Fitting a minibinder to the edge of a thioesterase sheet

The edge of a beta sheet poses a double chemical problem. Its backbone offers hydrogen bonds only to a well-aligned partner, while its side chains mix greasy surfaces with charges that are costly to take out of water. Our target, a thioesterase from Bacillaceae, presents such an edge, and an 86-residue minibinder meets it with a strand and a helix. All structures and binding outcomes here come from computation, not measurement.

Target sequence: METIFTLQTQKEDIDSLGHVNNCRYVKFLEDARVNWYEKCGLSLNDFQEMDIGTVVLKMEVLYLKEATLGDHLKVITRPEFLGNTSFVFKQDIYNQFDEHITDAKVTMVMFDTLLRKSIKVIDQFAQYFK

Starting binder: EEEEGGRYVFRFVFRDDDDDDDDDDNSIEIIVIVDDERGRIRLILEPSPNFDIALLYDFQNVIFERVEEILNLVNEFRARRRRRRQ

In silico complex, binder last:
Amino acid sequence: METIFTLQTQKEDIDSLGHVNNCRYVKFLEDARVNWYEKCGLSLNDFQEMDIGTVVLKMEVLYLKEATLGDHLKVITRPEFLGNTSFVFKQDIYNQFDEHITDAKVTMVMFDTLLRKSIKVIDQFAQYFK
Amino acid sequence: EEEEGGRYVFRFVFRDDDDDDDDDDNSIEIIVIVDDERGRIRLILEPSPNFDIALLYDFQNVIFERVEEILNLVNEFRARRRRRRQ
């Protein structure tokens, strides 16, 4: 399942040079993953009630082009690979002109917060990986 | 921090124990590669092999705060370089 998470850059995202701060893109990617989980039917409150979480194991982000105030960004999140306890997203950010802003690959681990160990990727997520 | 033909590599290692001998330490490497000629930045976050997943979970917020700090330092480095090149 591929999701598209949209946002408009705000004043707090912008550095003194008028460009989106590179650290804000990491947050945009995280918000898009949260949106992906919600499209699977799980809110952050559901995670808490189920005593599960996700952990970023690895992350590689390539910053290709800068964005500015008022840009409309689309964060595309695609399931890339399913392991036993891990899963990989391919995430890409485009601006309103369809220019490629950010290229990312994020490896997540499914975590049991009560037992404090990695667990098998839940079926609610695993069903969307091929 | 290294310079290779307009390419700069920033490498930071963060450790999470009281033991400095490196035998089974949990560590996280944050690498930022700046390519000034192509105007591109690559961020890599990679834990040591067999990093304790519970520690990764507990320190996720701290790790990403460090990533933010590093990216801000890199951005300031880039801004100073642009001023000097004028």

Each mutant is made from the best design so far, the incumbent, and compared with it. Mutations carry forward only when a mutant takes its place. Residues belong to the binder unless marked as the target's.

Does L45V favour binding or disfavour it? Neither, the prediction suggests. Valine, a natural fit for strands, keeps leucine's backbone hydrogen bond with target M59 and also nestles against that residue, while R42 stops resting on target E60. The starting design stays.

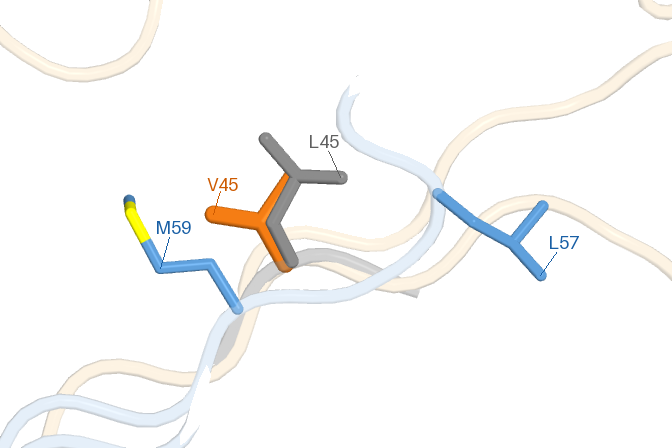
L45V near target L57 and M59, with the old side chain in gray, the new one in orange and target residues in blue. Each close-up shows one of several predicted models, with close polar atoms joined by dashes; the discussion ignores those that don't recur across predictions.

Does R40I reduce the binder's affinity for the target? No, predicted affinity stays about as it is. Arginine at this strand position leans on target L64, and isoleucine reaches target L62 as well. A greasy side chain suits these leucines, but the added contact brings no clear advantage.

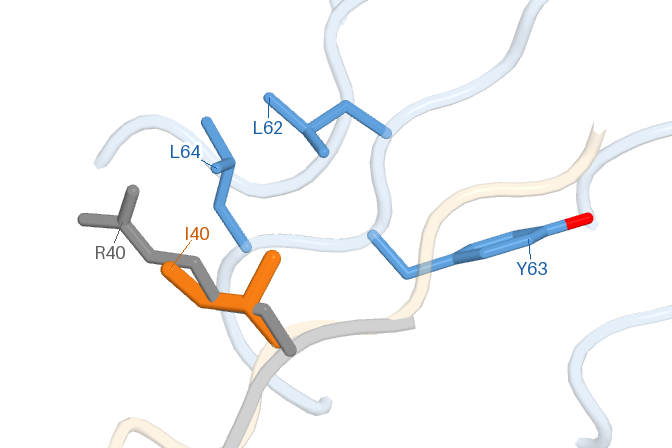
R40I beside target L62, Y63 and L64.

Does Y8F/V9T/E37K/V62Q give better affinity than the incumbent has? No, computed affinity is about equal. None of these positions holds a steady contact with the target, before or after. Elsewhere, L56 meets target L57 and A79 meets target L17, without moving the result.

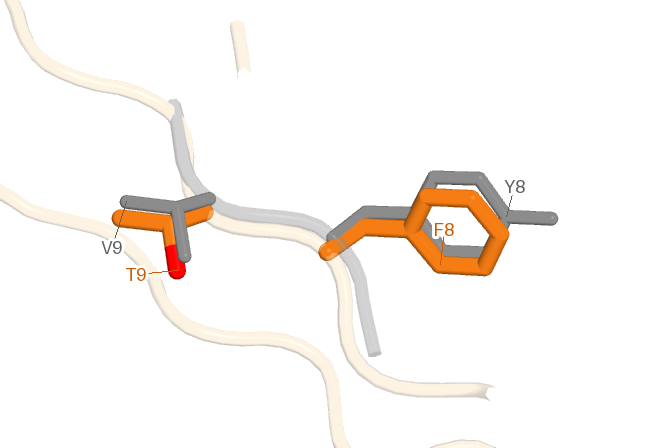
Y8F and V9T, with no target residue near enough to draw.

Is binding diminished in the R40W/E46S/P47Y/A54I mutant? Yes, it is predicted to be greatly diminished. In the incumbent, R40 touches target L64, E46 forms a salt bridge with target K58, P47 lies against target L57, and A54 meets target F111 and R116. The mutant cannot be placed reliably on the target, so added bulk and the missing charge pair are only suspects.

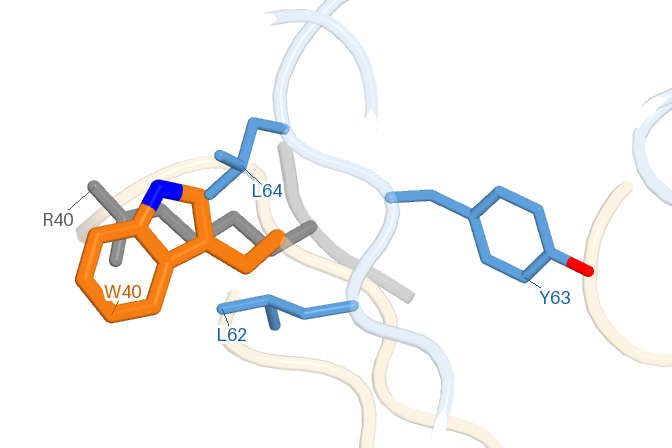
R40W with target L62, Y63 and L64.

Say we put R40V/P47V/I53E/A54W into the binder. Gain, loss, or no real change? No real change in modelled binding. On the strand, V40 adds contact with target L62, and V47 gains a backbone hydrogen bond with target L57. On the helix, E53 trades isoleucine's contacts with target V55 and V109 for a hydrogen bond to target S118, while W54 leaves target F111 and bonds through its backbone to target R116. The bridge from E46 to target K58 also goes, so gains and losses may cancel.

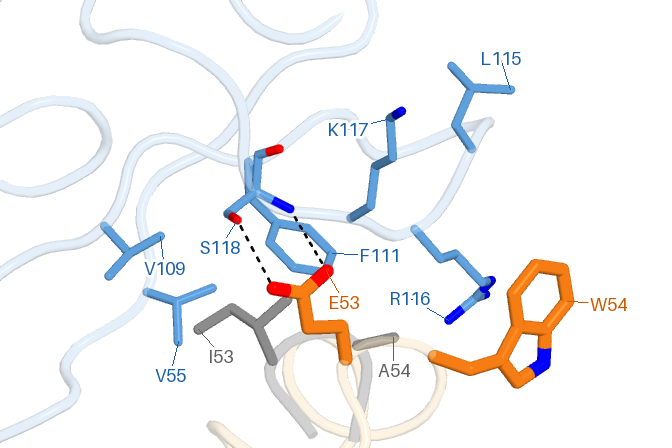
I53E and A54W among target V55, V109, F111, R116, K117 and S118.

Does I44A/F64Q favour binding or disfavour it? It disfavours it, by prediction. The ring of F64 extends from the helix into a hydrophobic patch of target V26, V56 and M59, whereas polar glutamine only grazes target V26. Alanine gives up most of I44's contact with target E60, and R42 loses its salt bridge there. Uncovering the patch is a plausible cause, though neither mutation is tested alone.

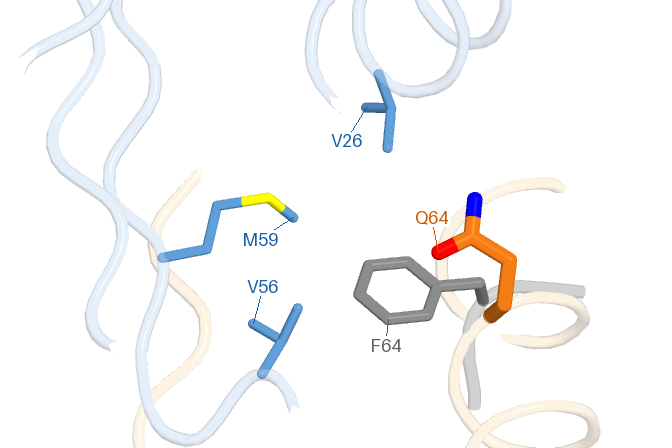
F64Q facing target V26, V56 and M59.

Does R42Q/L45R/F64Y/E68D reduce affinity? Yes, it lowers the computed affinity. Q42 lacks the salt bridge to target E60, and Y64 retains only target V26 from the hydrophobic patch. R45 keeps its strand pairing and reaches the backbone of target V56, to which Q60 loses its hydrogen bond. D68 still touches target C23. A charge and a hydroxyl may be unsettling a greasy region, but the blame cannot be divided.

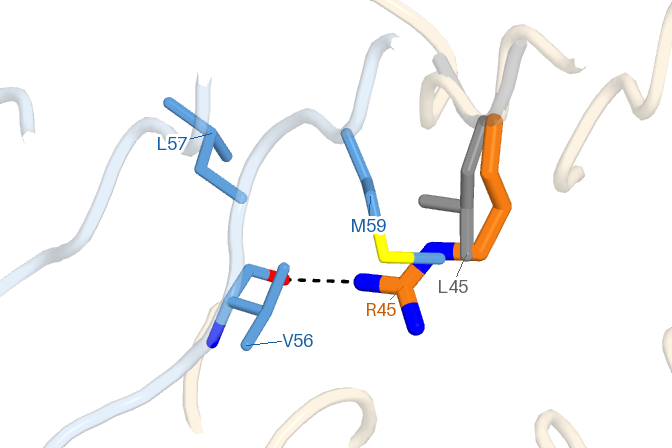
L45R near target V56, L57 and M59.

Does E37K/R40Q/I41M/S48N improve on the incumbent's affinity? No, the two are predicted to be about equal. M41 preserves isoleucine's backbone pairing and contact with target Y63, and its longer side chain also reaches target N22. Q40 still rests on target L64, and loop positions 37 and 48 make no lasting contact. The starting design remains the incumbent.

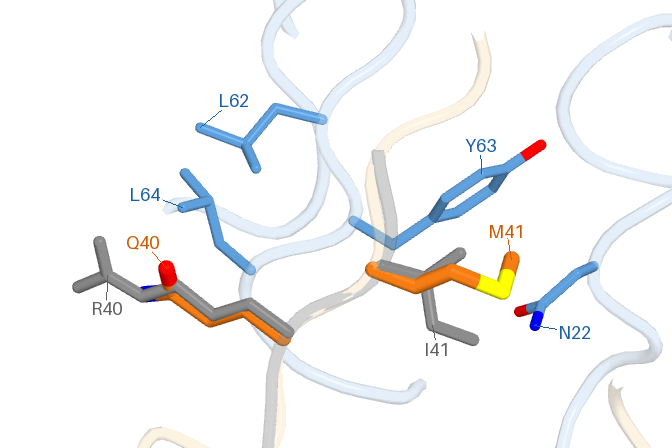
I41M and R40Q beside target N22, L62, Y63 and L64.

Is binding diminished in G39D/I41M/L45V/Y57W? No, predicted binding is enhanced, and this mutant becomes the incumbent. On the helix, W57 covers target V55, F111 and T113 as tyrosine does, and its larger ring extends to target G53. M41 adds target N22 and V45 settles against target M59, while D39 sits near target E66, a potentially repulsive pairing. Since L45V and I41M have appeared in neutral mutants, tryptophan is a tempting explanation, but nothing isolates it.

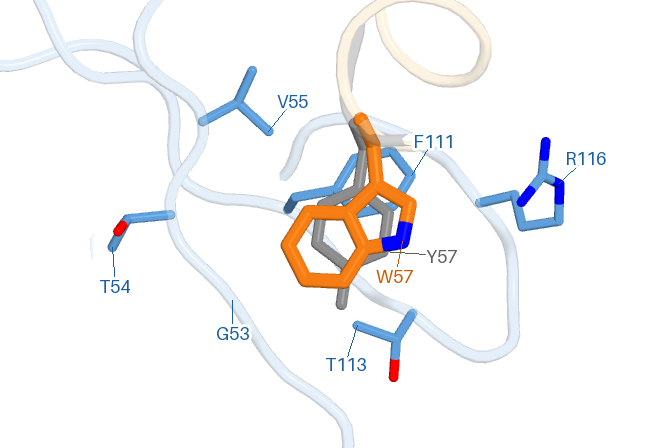
Y57W among target G53, T54, V55, F111, T113 and R116.

Say we introduce P47A/F59M. Gain, loss, or no real change? A predicted gain, and both mutations carry forward. Proline lies against target L57 but has no backbone NH to donate. Alanine has one, and forms a backbone hydrogen bond with that residue. A54 also gains a backbone bond to target R116, while binder position 59 stays off the interface. Longer strand pairing may help, although V47 makes the same bond in an earlier, neutral mutant.

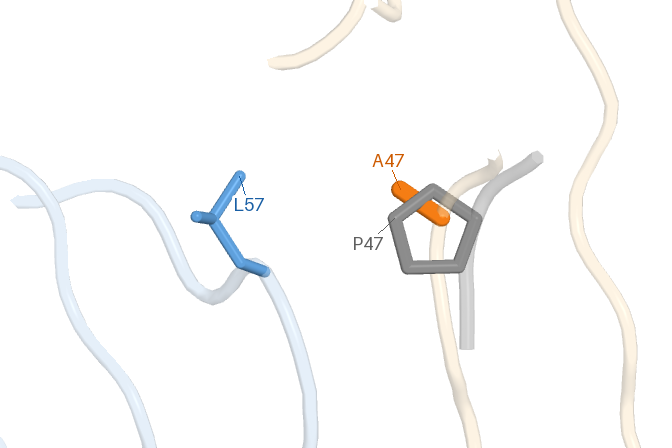
P47A next to target L57.

Does M41Q/L56F favour binding or disfavour it? The model has it disfavouring binding. Q41 holds on to target Y63 but loses methionine's contact with target N22. F56 adds target V56 to leucine's contacts with target V55 and L57, yet Q60 loses its hydrogen bond to the backbone of target V56. Either the lost reach or crowding by the ring could be responsible.

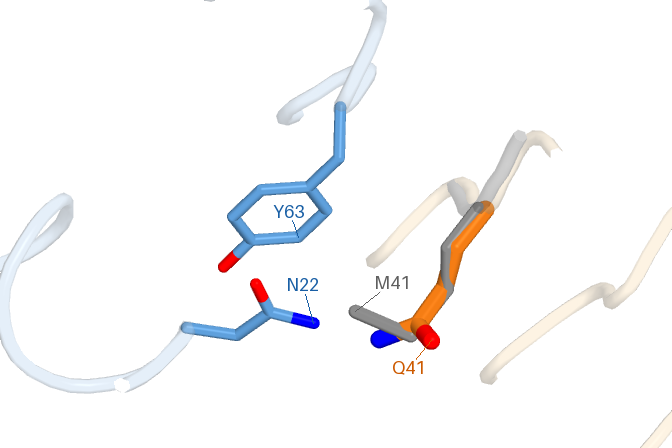
M41Q with target N22 and Y63.

Does D20P reduce affinity? No, expected affinity is left much as it is. Proline removes a charge and restricts the backbone, but this loop position has no steady target partner in either form.

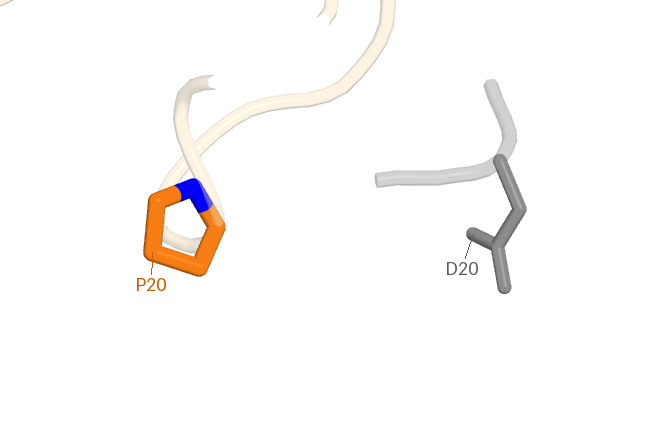
D20P, with the old binder laid onto the new pose and no target residue close enough to draw.

Does E37K/N50K/I53M/L73M offer better affinity than the incumbent? No, modelled affinity is about equal. Only position 53 engages the target, where methionine keeps target V109 and F111 but lets go of target V55 and K117. A54 also slips off target F111, so this end of the helix seems to tolerate looser packing.

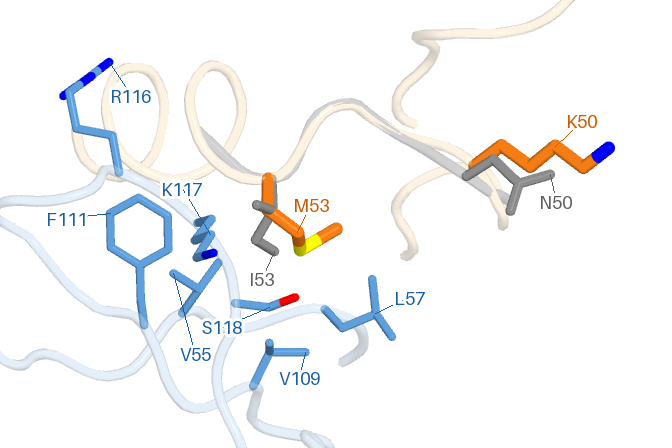
I53M and N50K, with target residues including V55, V109, F111 and K117.

Is binding diminished in R42K/A47G/D58W/R82K? Yes, in the prediction it is. W58 cannot replace aspartate's salt bridge with target R116, and K82, though still positive, drops arginine's bridge to target E66. K42 only brushes target L62, where arginine sits snugly. G47 keeps the backbone bond with target L57 but may loosen the strand. The lost charge pairs are a reasonable, unproven explanation.

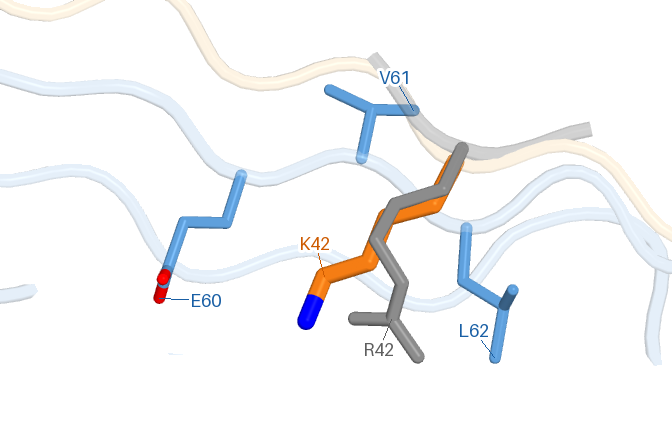
R42K beside target E60, V61 and L62.

Say we make I44V. Gain, loss, or no real change? No real change is predicted. Valine is a carbon shorter but has the same strand-friendly branching, and it lies against target E60 just as isoleucine does.

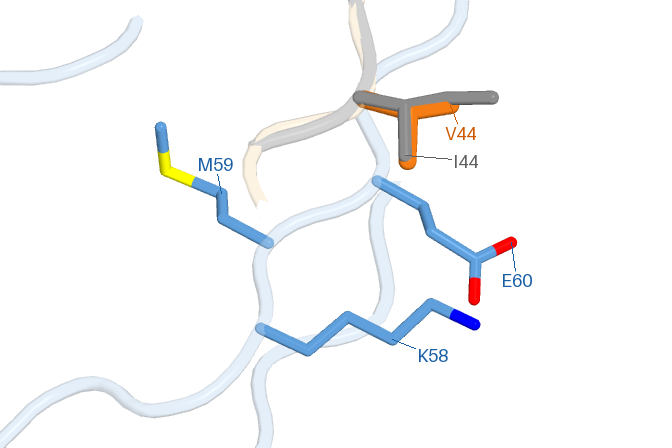
I44V alongside target K58, M59 and E60.

Does L56F/D58E favour binding or disfavour it? It disfavours computed binding. F56 again adds target V56, and E58 keeps the salt bridge to target R116 while also resting against it. The contacts do not explain the decline. Both mutants carrying L56F fare worse, which casts suspicion on the ring without isolating it.

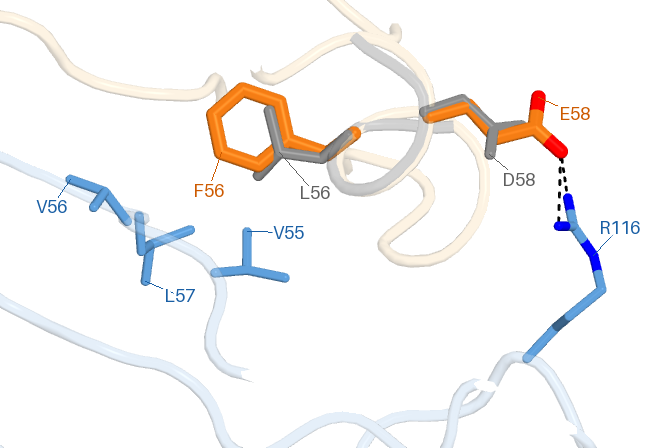
L56F and D58E near target V55, V56, L57 and R116.

Does A54P reduce affinity? No, the prediction leaves it about the same. Proline, often tolerated near the start of a helix, keeps alanine's contacts with target F111 and R116, including the backbone hydrogen bond. Its neighbour I53 withdraws from target V55, V109 and K117 at no evident cost.

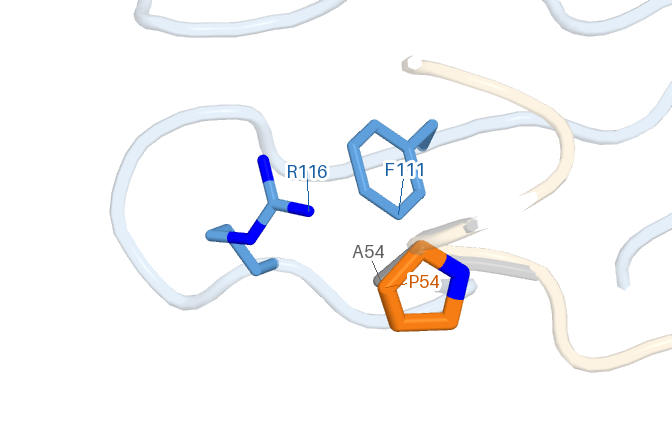
A54P beside target F111 and R116.

Does E1M give better affinity than the incumbent has? Yes, predicted affinity is better, and this mutant takes over. Neither residue makes steady contact with the target from the tip of the chain. D39 no longer sits close to the like charge of target E66, which might help, but the contacts offer no direct explanation.

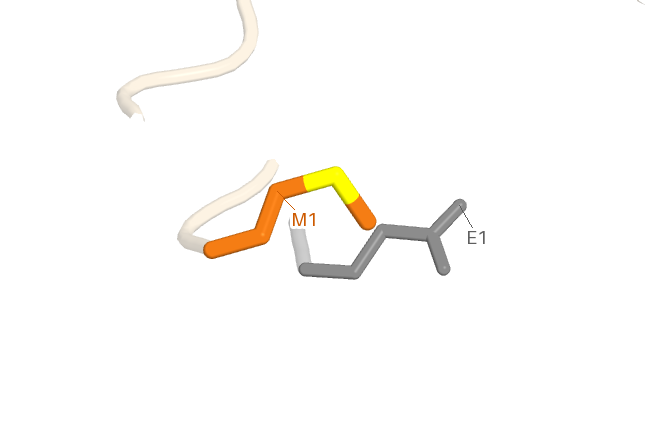
E1M, with no target residue within drawing range.

Is binding diminished in L43K/E46M/D58N/E68M? Yes, modelled binding falls sharply, and no dependable bound arrangement emerges. In the incumbent, L43 pairs with and leans on target V61, E46 and D58 form salt bridges with target K58 and R116 respectively, and E68 touches target C23. Removing those acids while placing a lysine at a hydrophobic contact could plausibly undo the interface, though the individual costs are unknown.

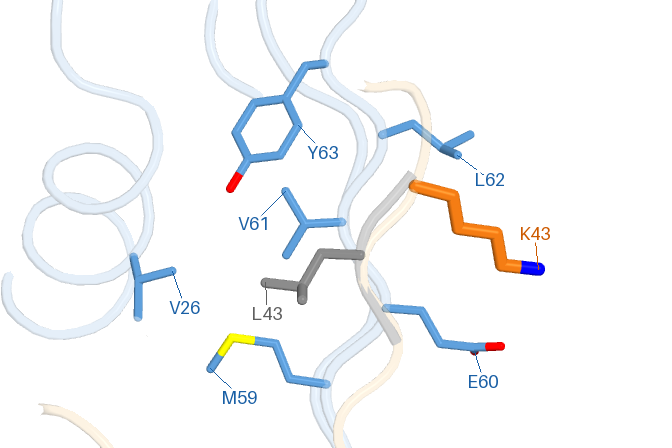
L43K among target V26, M59, E60, V61, L62 and Y63.

The best design overall carries E1M/G39D/I41M/L45V/P47A/Y57W/F59M. It is predicted to bind far better than the starting binder, with a confidently modelled interface.

Final binder: MEEEGGRYVFRFVFRDDDDDDDDDDNSIEIIVIVDDERDRMRLIVEASPNFDIALLWDMQNVIFERVEEILNLVNEFRARRRRRRQ

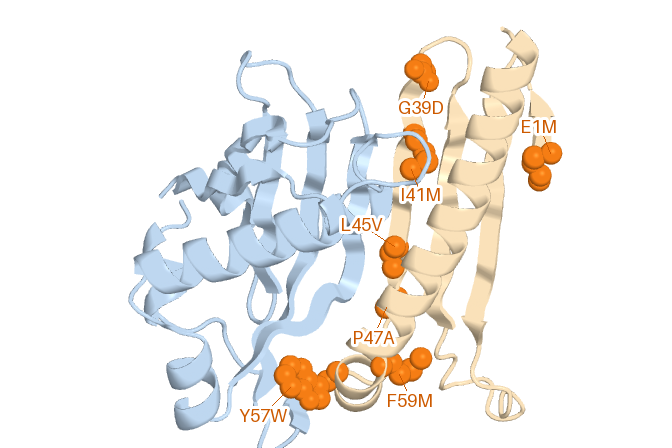
The final complex, with the target in pale blue, the binder in pale orange and side chains that differ from the start as orange spheres.

So what does this target want? The predictions favour a strand whose backbone pairs along the sheet edge, with M41, L43, V45 and A47 opposite target Y63, V61, M59 and L57. Nonpolar side chains suit these positions, along with a free backbone NH at 47. On the helix, the favoured design sets a broad aromatic, W57, over target G53, V55 and F111, and an unmodified phenyl ring, F64, against target V26, V56 and M59. Leucine fills position 56, and Q60 bonds to the backbone of target V56. Around this core, E46, D58 and R82 complement the charges of target K58, R116 and E66, while N72 and N75 hydrogen-bond to target N21 and N22.

Positions 40, 53 and 54 accept several alternatives, and 44 accepts valine. The changes to avoid, though seen only in combinations, are more polar residues at 64, positive charges at 43 or 45, phenylalanine at 56, and removing several salt bridges together. Extra contact alone is a poor guide here, since several mutants add some with no gain in predicted binding.